A lone phenylalanine, the only aromatic residue of the site, sat in a loop among the helices of our target, a CYTH domain-containing protein from Eubacteriales. Around it lay leucines and isoleucines, with polar and charged side chains beyond.

The target sequence was: MLEVELKASLVNLSTDQIRDSAEKIGFQVKKRLREIDMYFNGNERDFRDTDEALRLRSCQDLSNGGPAQVFITYKGPKQDKVSSTRTEFETSVGELFTMRKLLEALGYQPMYSVDKTRTELCSGQITLCLDCVEGLGNYLELEILAESEVQRDSAVQKLLSLLDLLQVPRDNMTRKSYLELLYFPER

The starting minibinder, of 63 residues, was: GLTASIRRNPDGRGFTLTVRRDPDDDNPLTEEQEARLLRAIFRLAMLIIDADERRRRRRRRRR

In silico complex, binder last:
Amino acid sequence: MLEVELKASLVNLSTDQIRDSAEKIGFQVKKRLREIDMYFNGNERDFRDTDEALRLRSCQDLSNGGPAQVFITYKGPKQDKVSSTRTEFETSVGELFTMRKLLEALGYQPMYSVDKTRTELCSGQITLCLDCVEGLGNYLELEILAESEVQRDSAVQKLLSLLDLLQVPRDNMTRKSYLELLYFPER
Amino acid sequence: GLTASIRRNPDGRGFTLTVRRDPDDDNPLTEEQEARLLRAIFRLAMLIIDADERRRRRRRRRR
């Protein structure tokens, strides 16, 4: 399975109206999350130069009030210029502070943070996320699973058609991550 | 009413969906009618894209 995704800025757009439009066409709210990401740079190479990411994420489900879950994630470089596809390795960890100390002892340095509140809506195999990102504002992410690389183009077209239907201009799209938008806007 | 079109892009790659409300419509839709129509347009667009993919896959197999 291949994850195909698009990201668009919602500057000068009403996030509430976009949520209402998505609900009208069959999307249902599934989760409301607070995600606080701490990004580390490498110890032997600069991840900005290599287009890699190492992250500790604290994820709290705001709807259920349970304890935050903590994840460690590695993302490899983008594999092509058309999609945002990357190799990803992710697993949960038991405790944020200890994992941070472990990474620091191995020489990885915490450099950047991303703090967002996310409302996740789903319809079929499409996930729609409305994000409020500290320091950036509001963003839309659309994601769909494709069976393989041969279906990637049709998956992209499905997401673009949804973007059109939601009245989000295609010019608002970006391939930049929130990390890049916050800390490397010139790249 | 609503006007909707799905058109293949000029470069032959992909589709553009346009949805517009006609301001001169003598019989405007209710909010519920509009929601049902938009949902149907969404589903139709998904079907058209899937059908185009199957047609493209069949062409590749014949080569």

Every structure and every effect on binding here came from a prediction model, and none from a laboratory test.

The binder laid its helix across the target from K24 to S154, while its second strand made backbone hydrogen bonds to the target's Q157, D164, Q167 and R170. Each mutant was built on the best design so far, the parent, and compared with it.

We began with F42Y, in the binder's helix, where the phenylalanine rested against the target's I25, F27, L162 and L165. The change left an about equally good binder in the prediction. Tyrosine kept all those partners except F27, so the patch seemed to tolerate a hydroxyl without rewarding it.

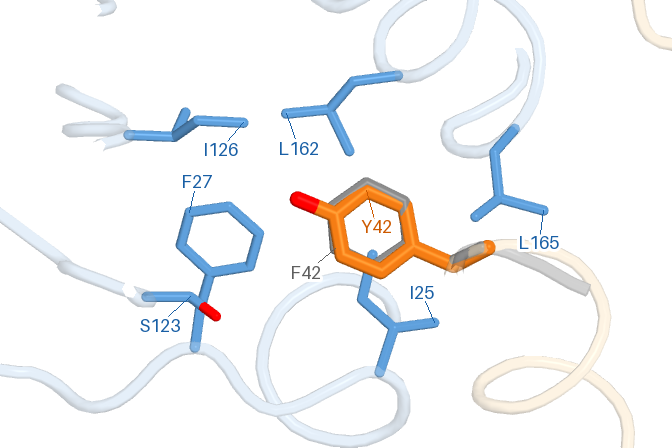
F42Y is shown with the old side chain gray, the new one orange and target residues, including I25, F27, L162 and L165, blue. Here and below, any dashes link polar atoms that lie close in one sampled model; the text goes by what most predictions agree on, which may be fewer bonds.

I49T replaced a helix residue lying against the target's S154, Q157 and K158. It rendered the modelled binder no more or less sticky. Threonine reached the same partners, and new contacts appeared elsewhere, including a hydrogen bond from binder R21 to target Q167. This fairly polar surface apparently accepted a smaller, polar side chain.

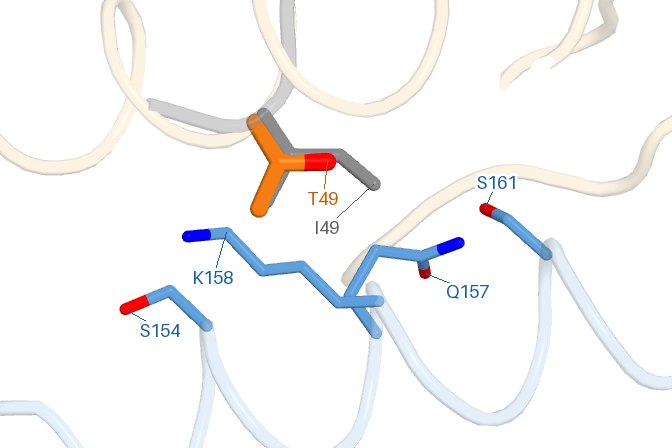
I49T is shown with target S154, Q157 and K158.

Next, I49L came with D52L and E53D. Besides I49's contacts, E53 had touched the target's S154, while D52 had no steady partner. The model said the trio weakened the interface. It could not place the binder reliably, and no single change could be blamed.

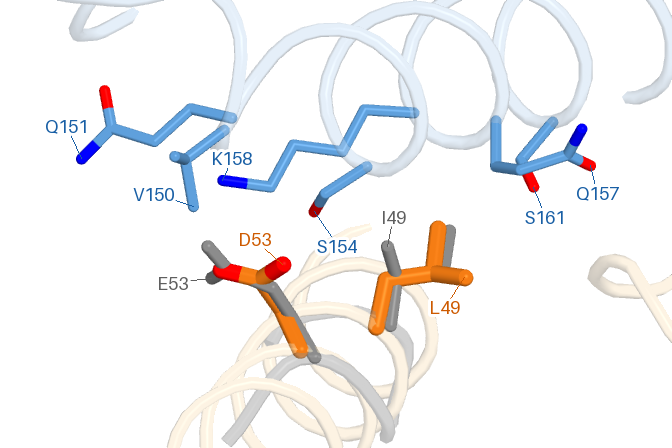
I49L and E53D are shown near target S154, Q157 and K158.

E53L then changed that glutamate beside the target's S154 on its own. Predicted affinity was essentially unaltered. Leucine kept S154 and also reached Q151, suggesting that neither the charge nor extra packing mattered much at this edge.

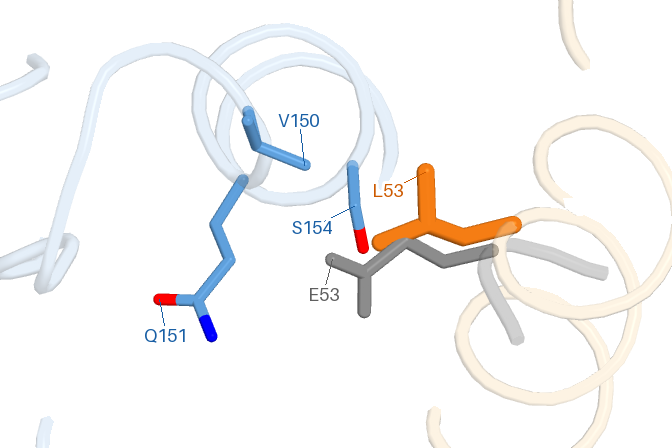
E53L is shown with target V150, Q151 and S154.

R43A trimmed a helix arginine with no lasting target contact. Here is what it did: it kept computed affinity about the same. Alanine found no partner either, and although the neighboring F42 lost touch with target F27, the arginine appeared dispensable.

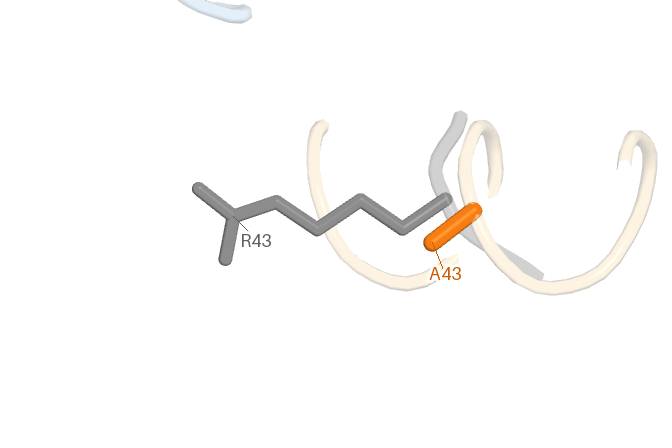
R43A is shown with no target residue close enough to draw.

T3E put a charge on the binder's first strand, where threonine had no steady hold on the target. It left a binder predicted to be just about as good. The glutamate also stayed clear of the interface, which probably explained the indifference.

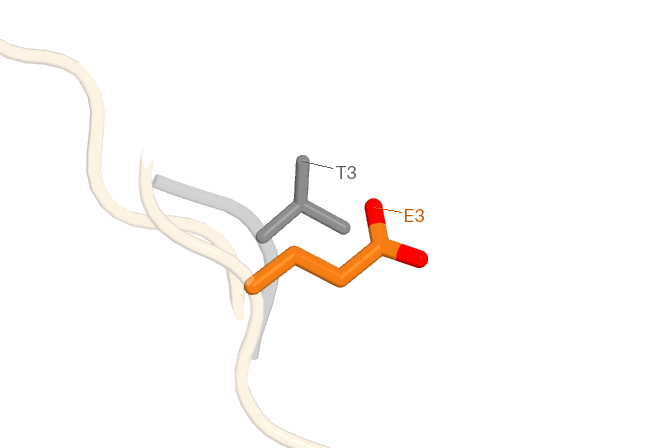
T3E is shown with no target residue in range.

Next door, A4V enlarged another residue without a steady target partner. It rendered the binder stickier in the model, and this mutant became the parent. Valine itself stayed off the target, but binder L17 now leaned on target S161, while binder F15 lost its backbone hydrogen bond to Q157. Valine favors strands and may have steadied the fold, though the contacts alone did not explain the gain.

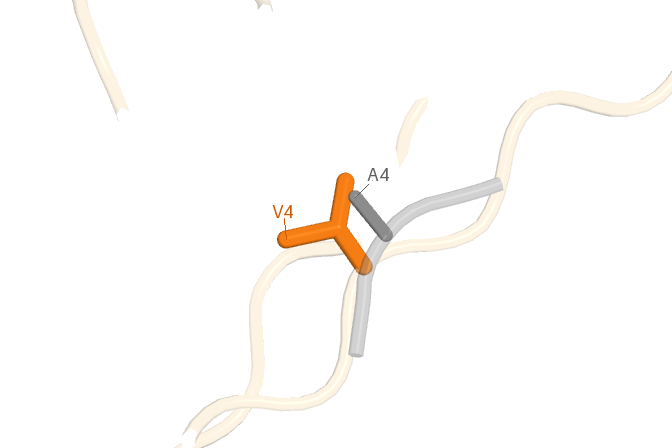
A4V is shown with no target residue near enough to include.

L44A shortened a helix leucine that had no regular contact with the target. The model said the interface stayed about as strong. Alanine made no contact either, and being a good helix former, it plausibly cost the fold little.

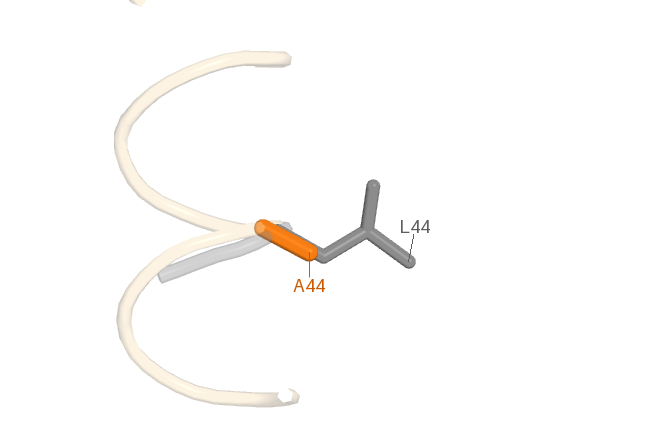
L44A is shown without target residues, none being close.

On the second strand, T16Y replaced a threonine that only grazed the target's D164 and R170. Expected affinity remained in the same class. The ring settled against both residues, and binder N9 gained a hydrogen bond to target Q157, so added contact did not necessarily mean a better design.

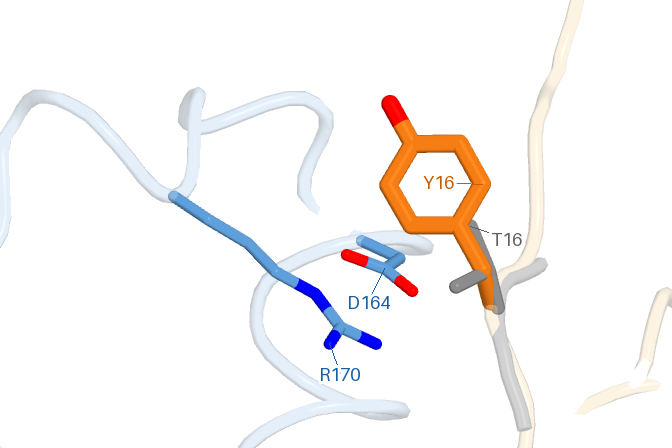
T16Y is shown with target D164 and R170.

F42G removed the ring that in this parent touched the target's I25, F27, I126, L162 and L165. What it did was lower predicted affinity drastically. No dependable binding arrangement emerged. Since tyrosine had been tolerated, the likely need was a large ring covering this hydrophobic patch, though glycine may also have loosened the helix.

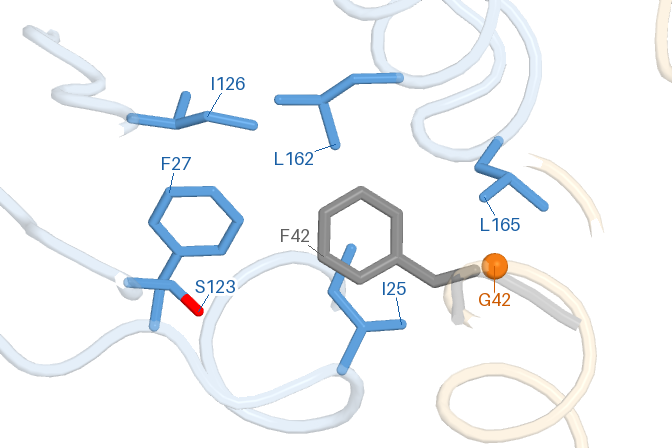
F42G, laid onto the parent's pose, is shown with target I25, F27, L162 and L165.

One helical turn earlier, L38I altered a leucine that just brushed the target's I25. It left a far weaker binder in the prediction. Isoleucine actually sat more firmly on I25, and binder F15 regained its bond to Q157, but binder F42 lost target F27. Branching next to the backbone may have disturbed how the helix was seated.

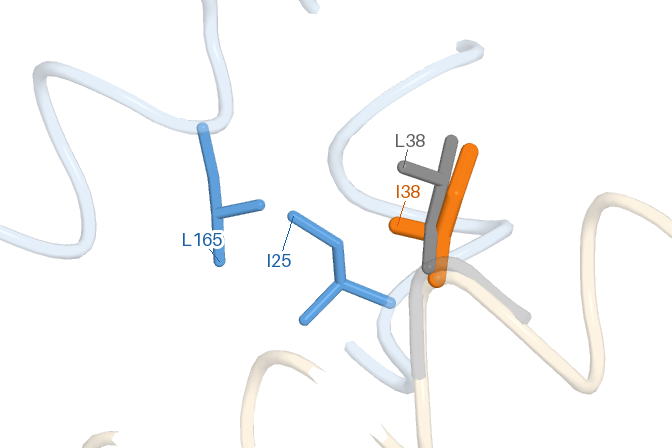
L38I is shown with target I25 and L165.

L38V put a smaller residue at that same light contact with target I25. It rendered the modelled binder much less sticky. This time no convincing complex formed. Valine branches at the same carbon as isoleucine, so both results suggested that leucine's shape mattered more than its slight contact implied.

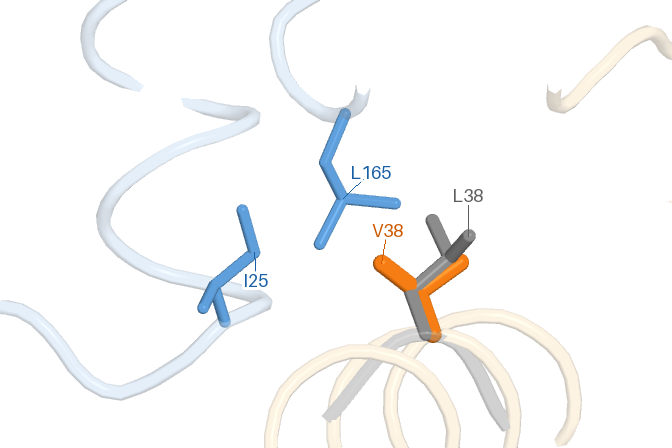
L38V is shown with target I25 and L165.

L38V then appeared alongside T16R and V19R. T16 had skimmed the target's D164 and R170, while V19 lay on L165 and bonded to Q167 through its backbone. The model said the interface was greatly weakened. It found no reliable placement, but L38V alone had done as much, so we learned little about the arginines.

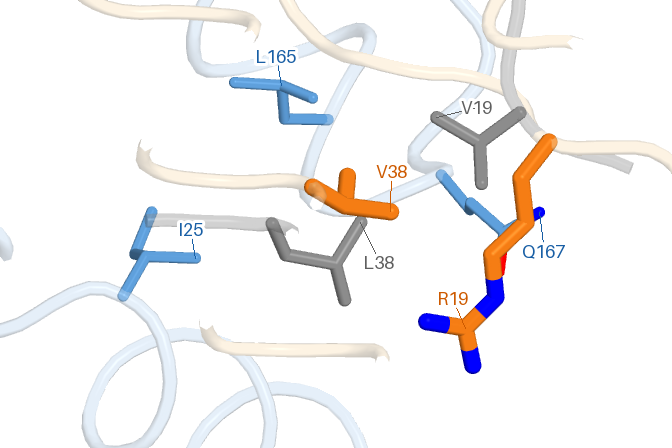
V19R and L38V, laid onto the parent's pose, are shown with target I25, L165 and Q167.

E53A returned to the glutamate resting on the target's S154. Predicted affinity was more or less unaltered. Alanine hardly reached S154, which, together with the leucine result, suggested that this contact contributed little.

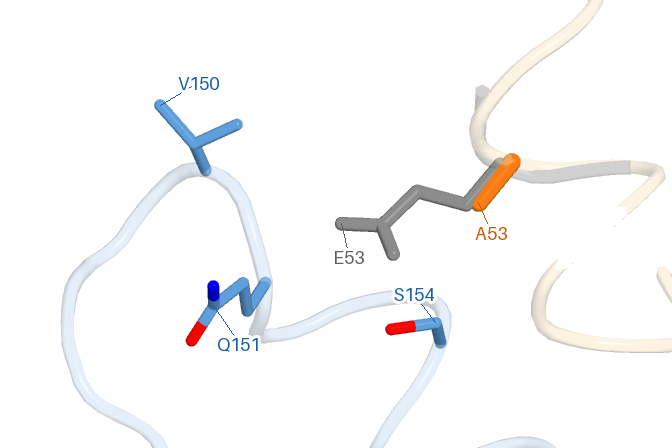
E53A is shown with target V150, Q151 and S154.

The next mutant combined G14N, A35D and I49E. The loop glycine had brushed the target's Q157, A35 in the helix had sat against K24, and I49 against S154, Q157 and K158. Together they lowered computed affinity sharply. The binder had no trustworthy position, even with acids introduced near target lysines. Lost loop flexibility or the cost of burying a charge were possible causes, but the changes could not be separated.

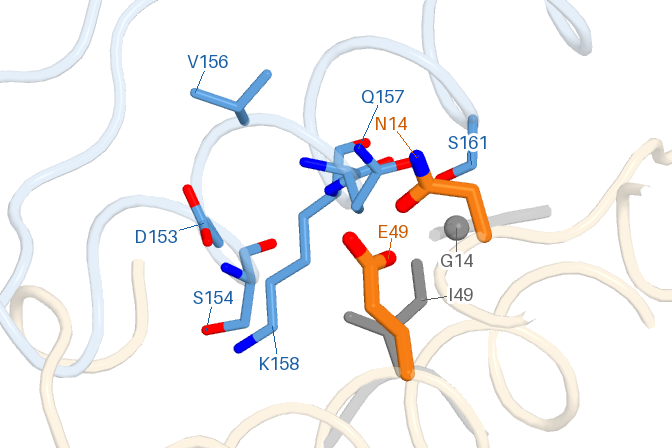
I49E and G14N, laid onto the parent's pose, are shown near target S154, Q157 and K158.

F15D, A35E and L38Y also came together. F15 had bonded through its backbone to the target's R170, A35 had met K24, and L38 had grazed I25. They left a binder predicted to be much weaker. Its placement was again uncertain. Losing L38 was a reasonable suspect, but so was putting aspartate, a poor strand former, at position 15.

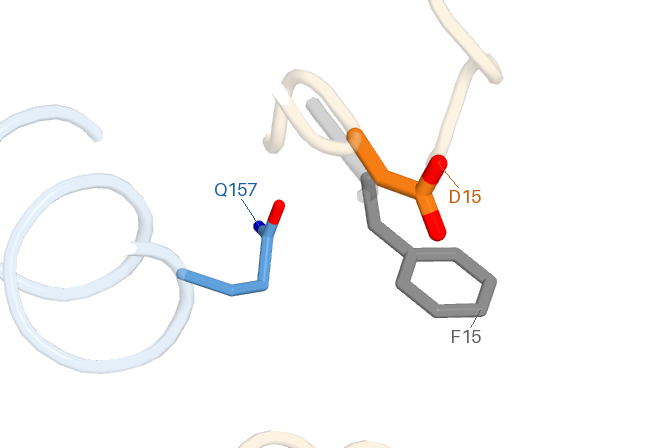
F15D is shown with target Q157.

I41V took one methyl group from a helix residue that lightly touched the target's L165. It rendered the binder stickier by prediction, and the mutant became the parent, now carrying A4V and I41V. Valine touched L165 just as lightly, so the contacts offered no explanation; a better fit within the binder was one possibility.

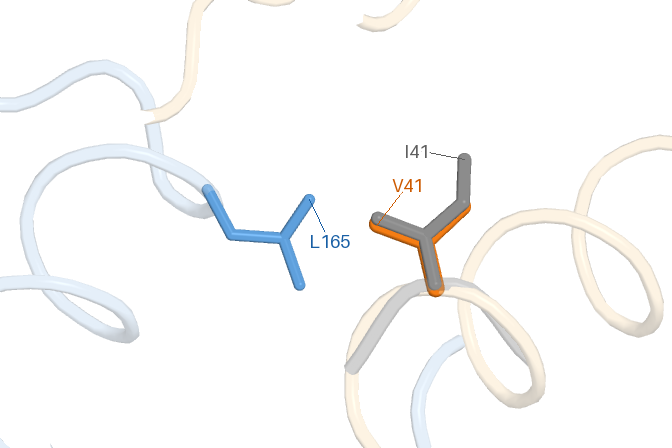
I41V is shown with target L165.

Then came V19R, Q33E and A35S. V19 had lain against the target's L165 and Q167, with a backbone bond to the latter; in the helix, Q33 had no steady partner and A35 rested on K24. The model said the set strengthened the interface, and all three were kept. R19 retained Q167 and added hydrogen bonds to target S21 and the backbone of L165. S35 bonded to the backbone of K24, while E33 stayed unengaged. Binder L38 gained target K24, and binder F42 lost I126. The new hydrogen bonds plausibly helped, though no change earned the credit alone.

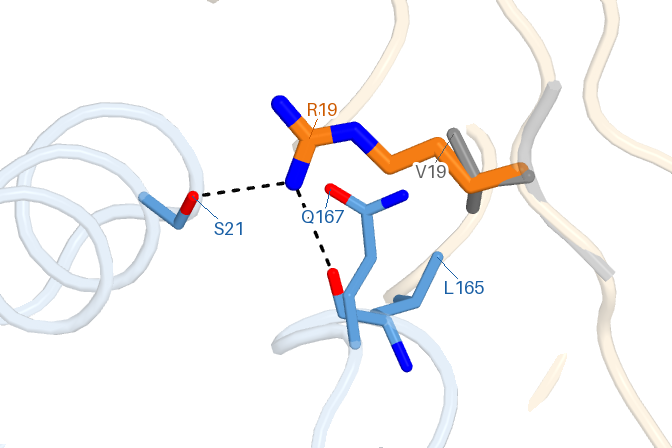
V19R is shown with target S21, L165 and Q167.

That mutant was the best overall, carrying A4V, V19R, Q33E, A35S and I41V. It had a confidently modelled interface and was predicted to bind far better than the start.

Its sequence was: GLTVSIRRNPDGRGFTLTRRRDPDDDNPLTEEEESRLLRAVFRLAMLIIDADERRRRRRRRRR

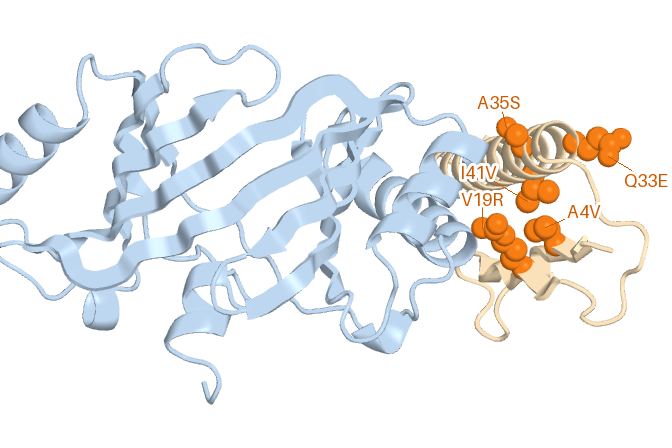
The final complex is shown with the target pale blue, the binder pale orange and side chains differing from the start as orange spheres.

So what did this target want? The predictions favored an aromatic ring at binder position 42, over the target's I25, F27, L162 and L165, with leucine at 38 beside it. They favored a strand whose backbone at 15, 17 and 19 bonded to the target's R170, D164 and Q167, and valines at 4 and 41, perhaps for the binder's own fold.

Around that core, the best model had polar partners: arginine at 19 and serine at 35, favored only as part of a set, R39 bonding to the target's K24 backbone, and salt bridges from binder E31 and E34 to K24, R13 to D153, and D50 to K158. Position 49 accepted isoleucine or threonine, and the changes tried singly at 3, 16, 43, 44 and 53 made little difference. The predictions argued against glycine at 42, against isoleucine or valine at 38 and, less certainly, against the combinations that put acids at 15, 35 or 49.